# A minibinder against ribosomal protein bL25

An arginine stands out at this site on bL25, a protein of the large ribosomal subunit from Clostridium. It carries a positive charge on a loop beside strands that display isoleucine, serine and histidine. Nothing here is measured: every structure and every effect on binding is a model's prediction.

Target sequence: MPVDNILALERSSNAKKIRREGFIPGIIYGQDFEAKSVQFDFLELNKLLKDNTKTSRFKVNIGNSSTRCIVKEIQRDSATGKLIHIDMQSISENEEIKIKVPITFTGKRMIESKNLMIENYLTELELSGKMKYMPEGIEIDVEDKELGDKIIVSDIIIDSNLEVLDDKDEVVALISSAKQQEIDEDETEEVLTPEE

Starting binder, 88 residues: MKKKIKQLSEDRKVVLYIFVNKEDKEGFVIVLLIDKDGNILGISMIEYDDEAIDNQPFILDKMPKPLTKEEKEELFKEILKEFEKELQ

Predicted starting complex, target first:
């Protein structure tokens, strides 16, 4: 099972020093949470973010207390890609919030057996409402879809306490022929870029 | 930790959470921009060591009503004054 919590320590040293010691500085803030400067173990934070690529919501333990947070921003060194800072917002269960949740598909095996594929145009759905009603993700079954079928935002069924912020006519996915996957070619010798 | 509030206008204020380590002569500040209803419009962190302030990306510039250049300059100057005062 993926890990969905992490230990945070309150920070008392500058960012350069704690990074040399293997930590990533961050901020936790919120409407009912007094802002704190914290540090996370580098390896634990990277593992948490990798294991929870479908969601940015997890529990942060600070001292003897904990709070549920969402990731608001991650800063990475542009040359190395390493994390340098993370901002998290603490959210209570009754707090109204806007978040994007991932859209995933089930029944892909049936689609592939028909020599079809899913062209995915919208990978996340933006929802507004209380945190307690938010799903971890949206799952759409495509088992019975056929060539040329499309799925639009209004086809997605969600909890009536939530508002979908994406345009209801926006296309989420299209079922198309898998033949296009193979080619990508290469054009034929197209080019021959003349030189360098 | 010291908390300071700077009113920018009737409907916006900045809250500073100032952390100073006198032994090492360094510190950092969390900067929150809040509207009159308490909504958090943006947040940033500013680092100070004994030679210069090391700026983090100032996410306040990404909010619908960012700080003006003049407001950022005044805020930066105020933060430097607080660090110098606390580090004496």

The binder faces the target mainly with its second, third and fourth strands. Each trial makes one edit to the running best, which at first is the starting design.

## The third and fourth strands

Trial 1. Glu26Asp is predicted to be a wash, and the starting design remains the running best. Binder Glu26, on the third strand, rests against target Asn14, and aspartate does the same. The edit keeps the negative charge and removes one methylene, so this contact seems not to need glutamate's full reach.

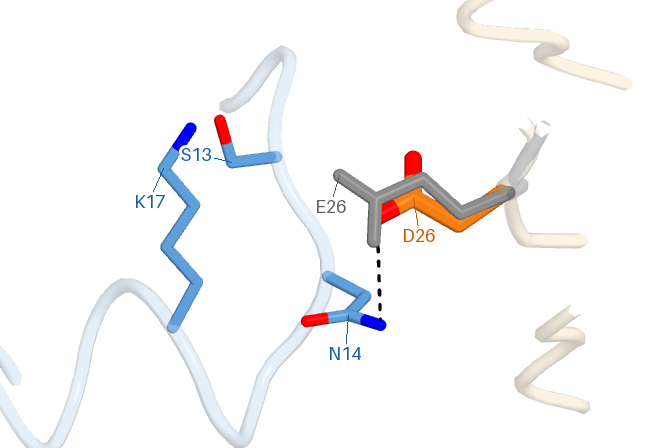
Glu26Asp near target Ser13, Asn14 and Lys17, with the old side chain in gray, the new one in orange and the target's residues in blue. Dashes in these pictures mark polar contacts in a single prediction; the text follows the consensus of the predictions, so the two can differ.

Trial 2. With Ile43Val, the modelled interaction is reinforced, and the edit is carried forward. Binder Ile43, on the fourth strand, lies against target Ile27 and Tyr29. Valine keeps both contacts and also meets target Asp87. It has the same strand-friendly branching with one carbon fewer, which may let the surfaces settle closer together.

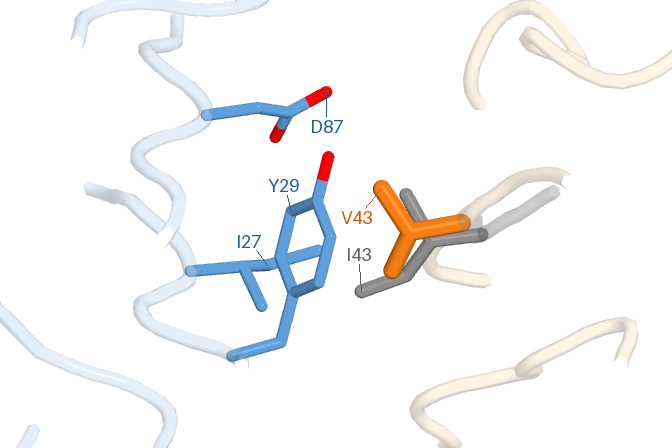
Ile43Val with target Ile27, Tyr29 and Asp87.

Trial 3. Benchmarked against the running best, the Ile30Gln variant ranks lower for predicted binding and is dropped. Binder Ile30, on the third strand, nestles among target Ile27, Ala35, Lys36 and Ser37, whereas glutamine reaches only Ile27. Elsewhere, binder Glu26 gains a hydrogen bond to target Asn14, and binder Phe28 gains contact with target Ser13. These apparently cannot make up for losing a well-fitted nonpolar side chain.

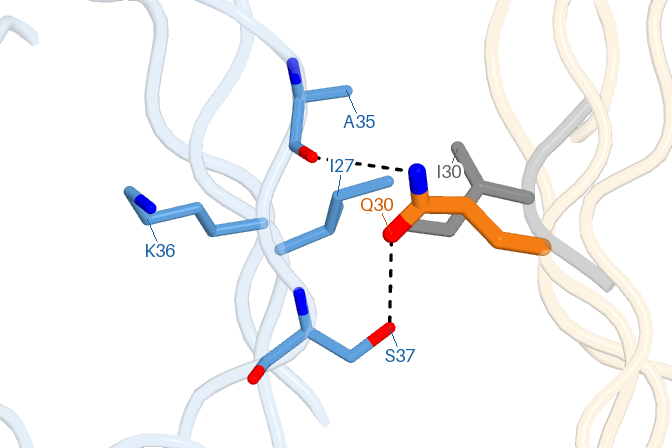
Ile30Gln with target Ile27, Ala35, Lys36 and Ser37.

## Around target Glu34 and Tyr29

Trial 4. Tyr17Gly is predicted to be a severe impairment, and tyrosine stays. Binder Tyr17 extends from the second strand to cover target Glu34 and Ala35. With glycine, the binder cannot be placed reliably on the target. Glycine removes the ring and makes the strand more flexible, and either change could contribute.

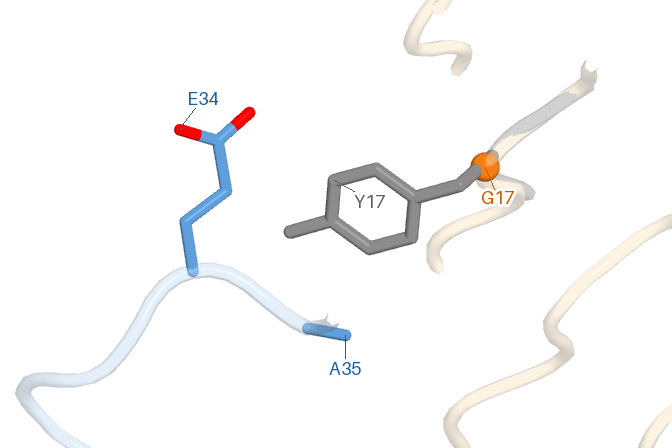
Tyr17Gly with target Glu34 and Ala35.

Trial 5. Due to Met1Trp, the computed interaction is badly undermined, so the edit is discarded. Binder Met1, in the loop at the start of the chain, only grazes target Glu34, yet the tryptophan variant has no dependable binding arrangement. Such a faint contact does not explain so large a loss.

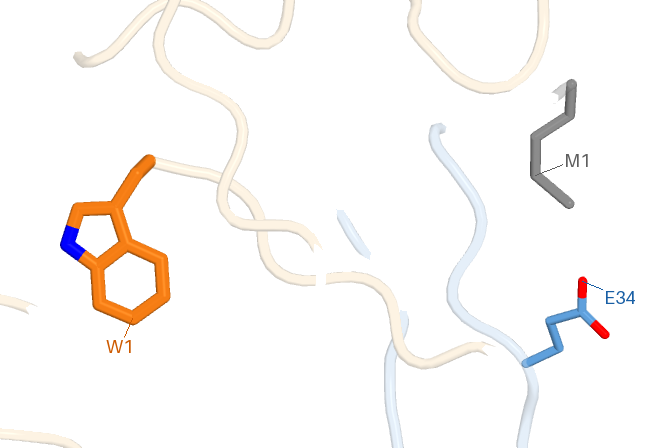
Met1Trp near target Glu34, with the variant laid onto the earlier design's pose.

Trial 6. Against the running best, the Val43His variant ranks far lower for predicted binding, and valine stays. Binder Val43 touches target Ile27, Tyr29 and Asp87, while histidine leaves the placement of the binder uncertain. Taken with the isoleucine comparison, this suggests a tight space that suits a small aliphatic group better than a bulkier, polar ring.

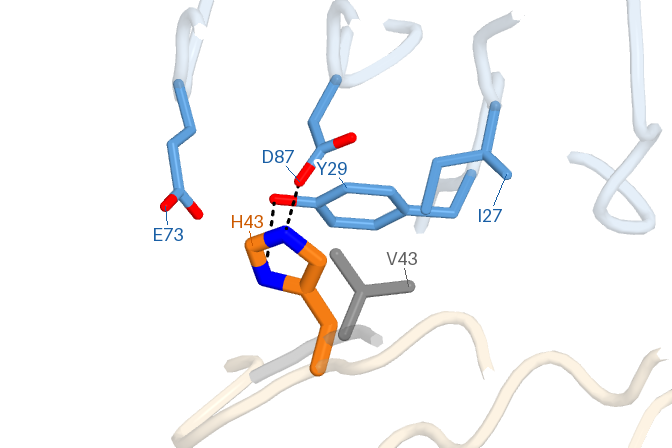
Val43His with target Ile27, Tyr29, Glu73 and Asp87.

Trial 7. Tyr17Trp brings a large expected impairment and is not kept. The fit of binder Tyr17 over target Glu34 and Ala35 gives way to a complex that cannot be modelled with confidence. Since both glycine and a larger aromatic fare poorly, the position probably depends on tyrosine's particular size and shape, and perhaps on its hydroxyl.

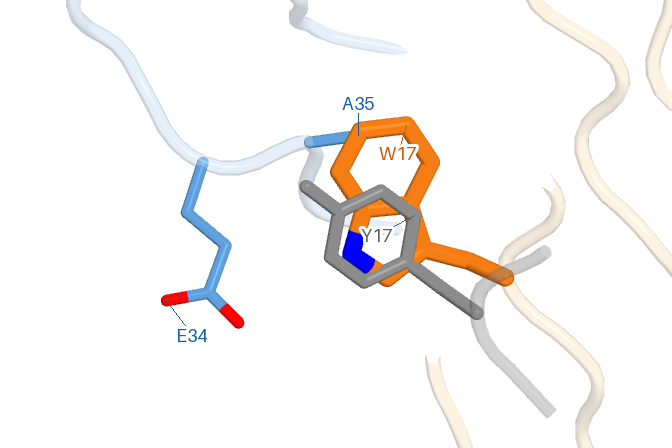
Tyr17Trp with target Glu34 and Ala35.

## The first helix

Trial 8. With Ile59Ala, the predicted interaction is greatly weakened, and isoleucine is retained. Binder Ile59, in the first helix, leans on target Glu73. The alanine variant finds no well-defined position on the target. Trimming the side chain may remove that contact or loosen the binder's own core, and this trial cannot separate the two.

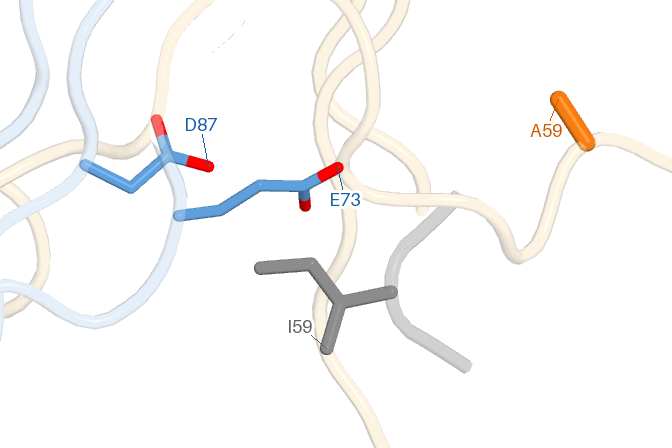
Ile59Ala near target Glu73 and Asp87, with the variant laid onto the earlier design's pose.

## Between target Arg11 and Ile27

Trial 9. Compared with the running best, the Glu47Gly variant ranks lower for computed binding and is set aside. Binder Glu47, on the fourth strand, forms a salt bridge with target Arg11. The glycine variant yields no trustworthy model of the complex. Losing the charge pair is a plausible cause, as is a looser strand.

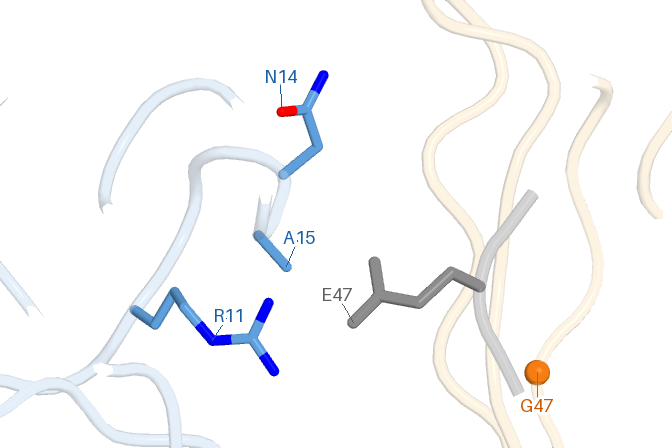
Glu47Gly with target Arg11, Asn14 and Ala15.

Trial 10. Ile30Phe is a major impairment in the prediction, so the running best stands. Binder Ile30 fits against target Ile27, Ala35, Lys36 and Ser37, but with phenylalanine the binding geometry is unresolved. Hydrophobic character alone appears insufficient here, and the rigid ring may be too large for the space.

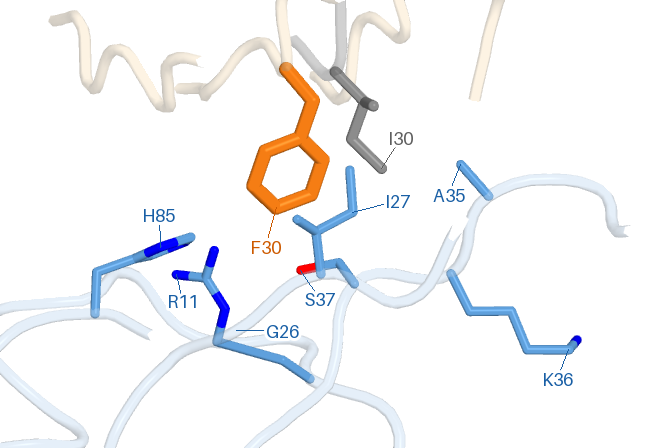
Ile30Phe amid target residues including Ile27, Ala35, Lys36 and Ser37.

Trial 11. Due to Met45Glu, the modelled interaction is strengthened, and this variant becomes the running best. Binder Met45, on the fourth strand, contacts only target Ile27. Glutamate preserves that contact while adding a salt bridge to target Arg11 and hydrogen bonds to target Ser37 and His85. The likely advantage is a match to mixed surroundings: its methylenes can lie along the isoleucine while its carboxylate engages polar groups that methionine leaves unused.

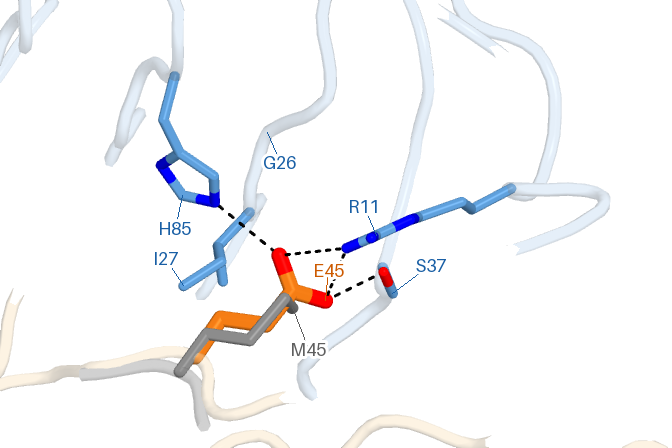
Met45Glu with target Arg11, Gly26, Ile27, Ser37 and His85.

## Along the target strand bearing Ile27 and Tyr29

Trial 12. Benchmarked against the running best, the Ile40Ser variant ranks higher for predicted binding, and the edit joins Ile43Val/Met45Glu. Binder Ile40 sits in a loop against target Tyr29 and Gly30, and serine keeps only the Tyr29 contact. A backbone hydrogen bond to target Gln31 passes from binder Gly38 to binder Asp37. Farther away, binder Tyr17 gains a hydrogen bond to target Glu34, and binder Phe28 reaches target Ser12. Serine adds no contact of its own, so the benefit may come from letting the loop and nearby strands resettle.

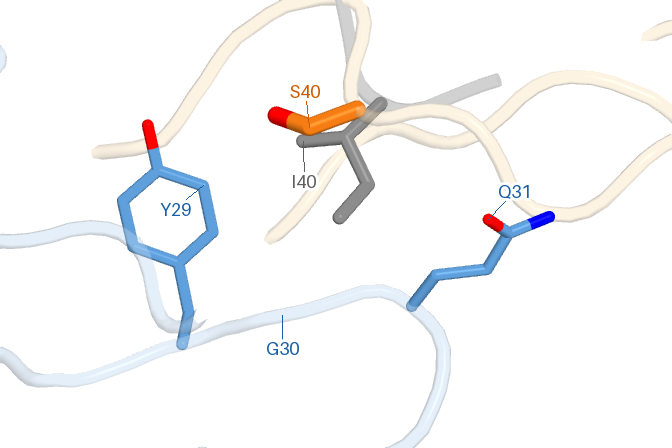
Ile40Ser with target Tyr29, Gly30 and Gln31.

Trial 13. Ile30Pro is expected to impair binding sharply and is rejected. Binder Ile30 still contacts target Ile27, Ala35, Lys36 and Ser37 in the running best, whereas the proline variant cannot be positioned with any certainty. Proline lacks a backbone amide hydrogen and probably distorts the strand. Alongside glutamine and phenylalanine, it points to a need for a medium-sized, nonpolar residue that favors strands.

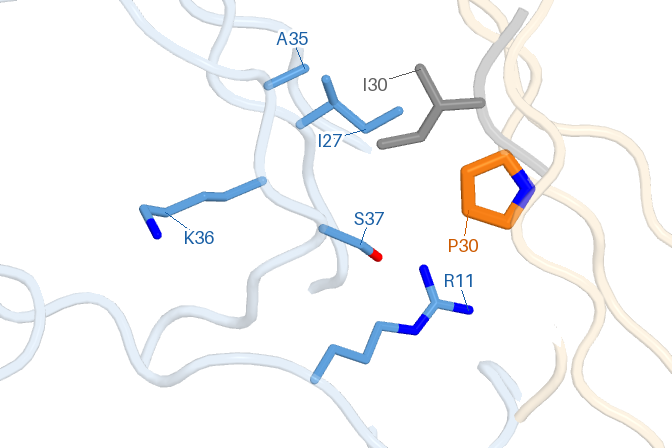
Ile30Pro with target Arg11, Ile27, Ala35, Lys36 and Ser37.

## The target's Arg11 loop and Ser37

Trial 14. With Phe28Tyr, the predicted interaction is undermined, and phenylalanine stays. From the third strand, binder Phe28 spans target Arg11, Ser12, Ser13, Asn14 and Ser37. Tyrosine holds only Arg11 and Ser37. Binder Glu26 also loses touch with target Asn14, although binder Lys3 gains contact with target Glu34. The added hydroxyl seems to keep the ring from lying closely along the loop.

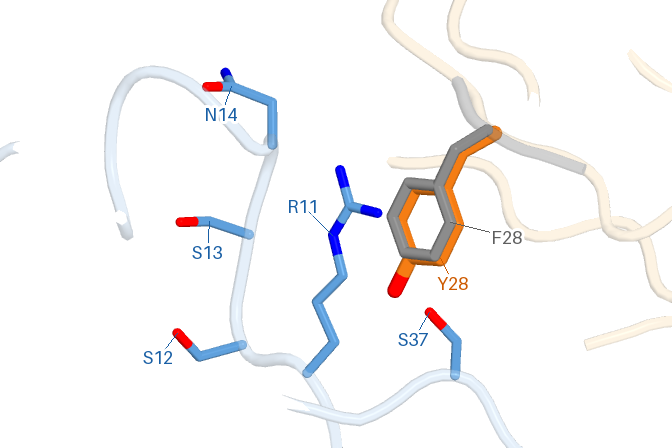
Phe28Tyr with target Arg11, Ser12, Ser13, Asn14 and Ser37.

Trial 15. Set beside the running best, the Phe28Ser variant ranks lower for modelled binding and is dropped. Serine trades the ring's broad contact for hydrogen bonds to target Arg11 and the backbone of target Ala15, and the binder shifts. Binder Phe19 now meets target Arg11 and Ser13. Binder Tyr17 leaves target Glu34 and bonds to the backbone of target Ala35, while binder Glu26 parts from target Asn14. The new contacts apparently do not repay the lost ones.

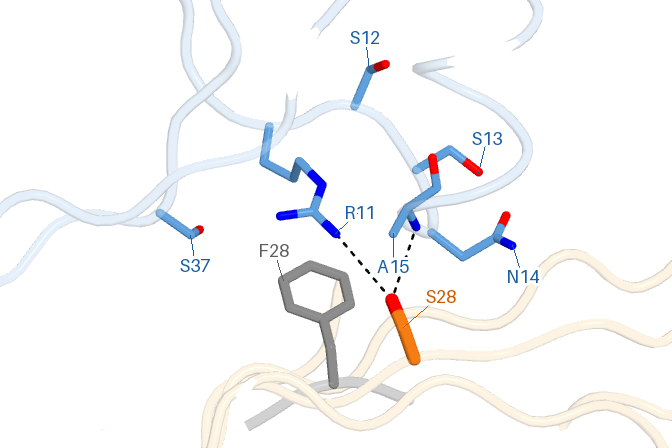
Phe28Ser with the target loop from Arg11 to Ala15 and target Ser37.

Trial 16. Phe28Gln is a predicted impairment and is not carried forward. Glutamine makes a hydrogen bond to target Ser37 but gives up the loop from Arg11 to Asn14, and binder Phe19 loses its own contact with Ser37. Every replacement tried for binder Phe28 is more polar and covers less of the loop. This suggests that a flat, close-fitting surface matters here, even though the target residues are polar.

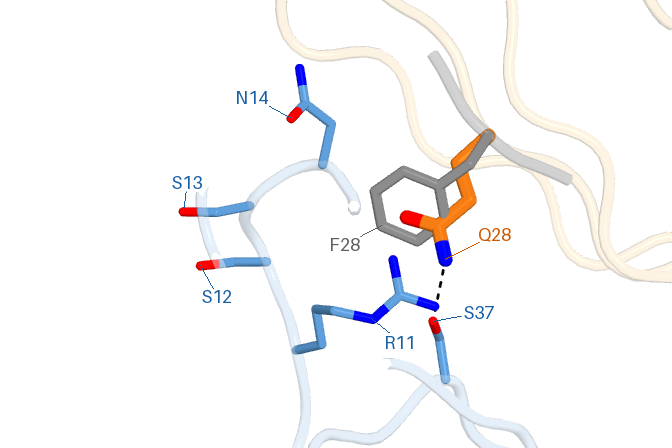
Phe28Gln with target Arg11, Ser12, Ser13, Asn14 and Ser37.

Trial 17. After Phe19Gln, the computed interaction is essentially undisturbed, and the running best is unchanged. Binder Phe19, on the second strand, sits against target Ser37, while glutamine only brushes target Arg11 and Ser12. Binder Met1 picks up contact with Ser37, and binder Glu26 gains a hydrogen bond to target Asn14. Either this ring contributes little or those gains offset its removal.

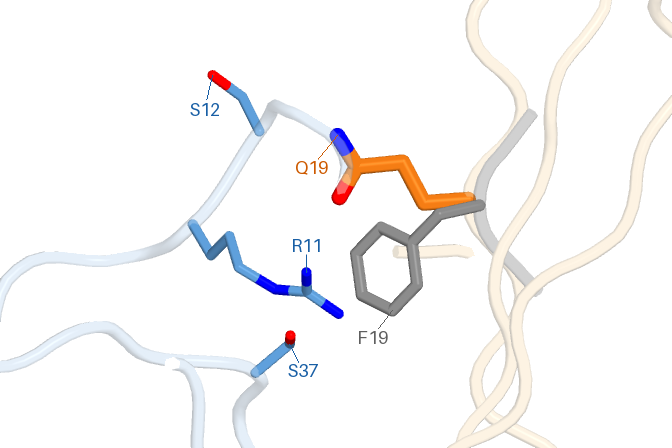
Phe19Gln with target Arg11, Ser12 and Ser37.

## The whole interface

The best design of the series is Ile40Ser/Ile43Val/Met45Glu, which ranks far above the start for predicted binding and has a confidently modelled interface.

Final sequence: MKKKIKQLSEDRKVVLYIFVNKEDKEGFVIVLLIDKDGNSLGVSEIEYDDEAIDNQPFILDKMPKPLTKEEKEELFKEILKEFEKELQ

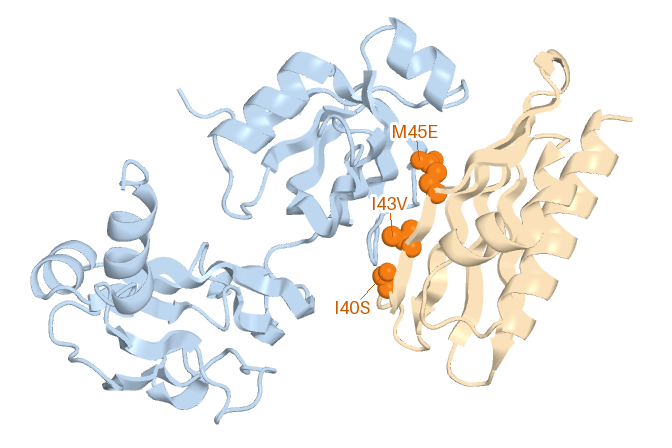
The final complex, with the target in pale blue, the binder in pale orange and the side chains changed by Ile40Ser/Ile43Val/Met45Glu as orange spheres.

The predictions favor a binder that combines acidic side chains facing target Arg11 with closely fitted nonpolar ones. Binder Glu45 and Glu47 both form salt bridges to that arginine. Glu45 also hydrogen bonds to target Ser37 and His85, and Glu47 to target Asn14 and the Ala15 backbone. Beside them, the preferred binder residues are phenylalanine at 28, along the Arg11 loop, and isoleucine at 30, against target Ile27 and Ala35 through Ser37. Tyrosine at 17 covers target Glu34 and Ala35 and hydrogen bonds to the glutamate.

Near target Tyr29, the predictions favor smaller binder side chains, valine at 43 and serine at 40. Binder positions 19 and 26 each tolerate the one alternative tried. Binder Met1 and Ile59 are best retained, although the reasons are less clear. The changes predicted to cost binding, and so to avoid, are larger rings at 17, 30 or 43, glycine at 17 or 47, proline at 30, and more polar replacements at 28 or 30, even when they bring new hydrogen bonds.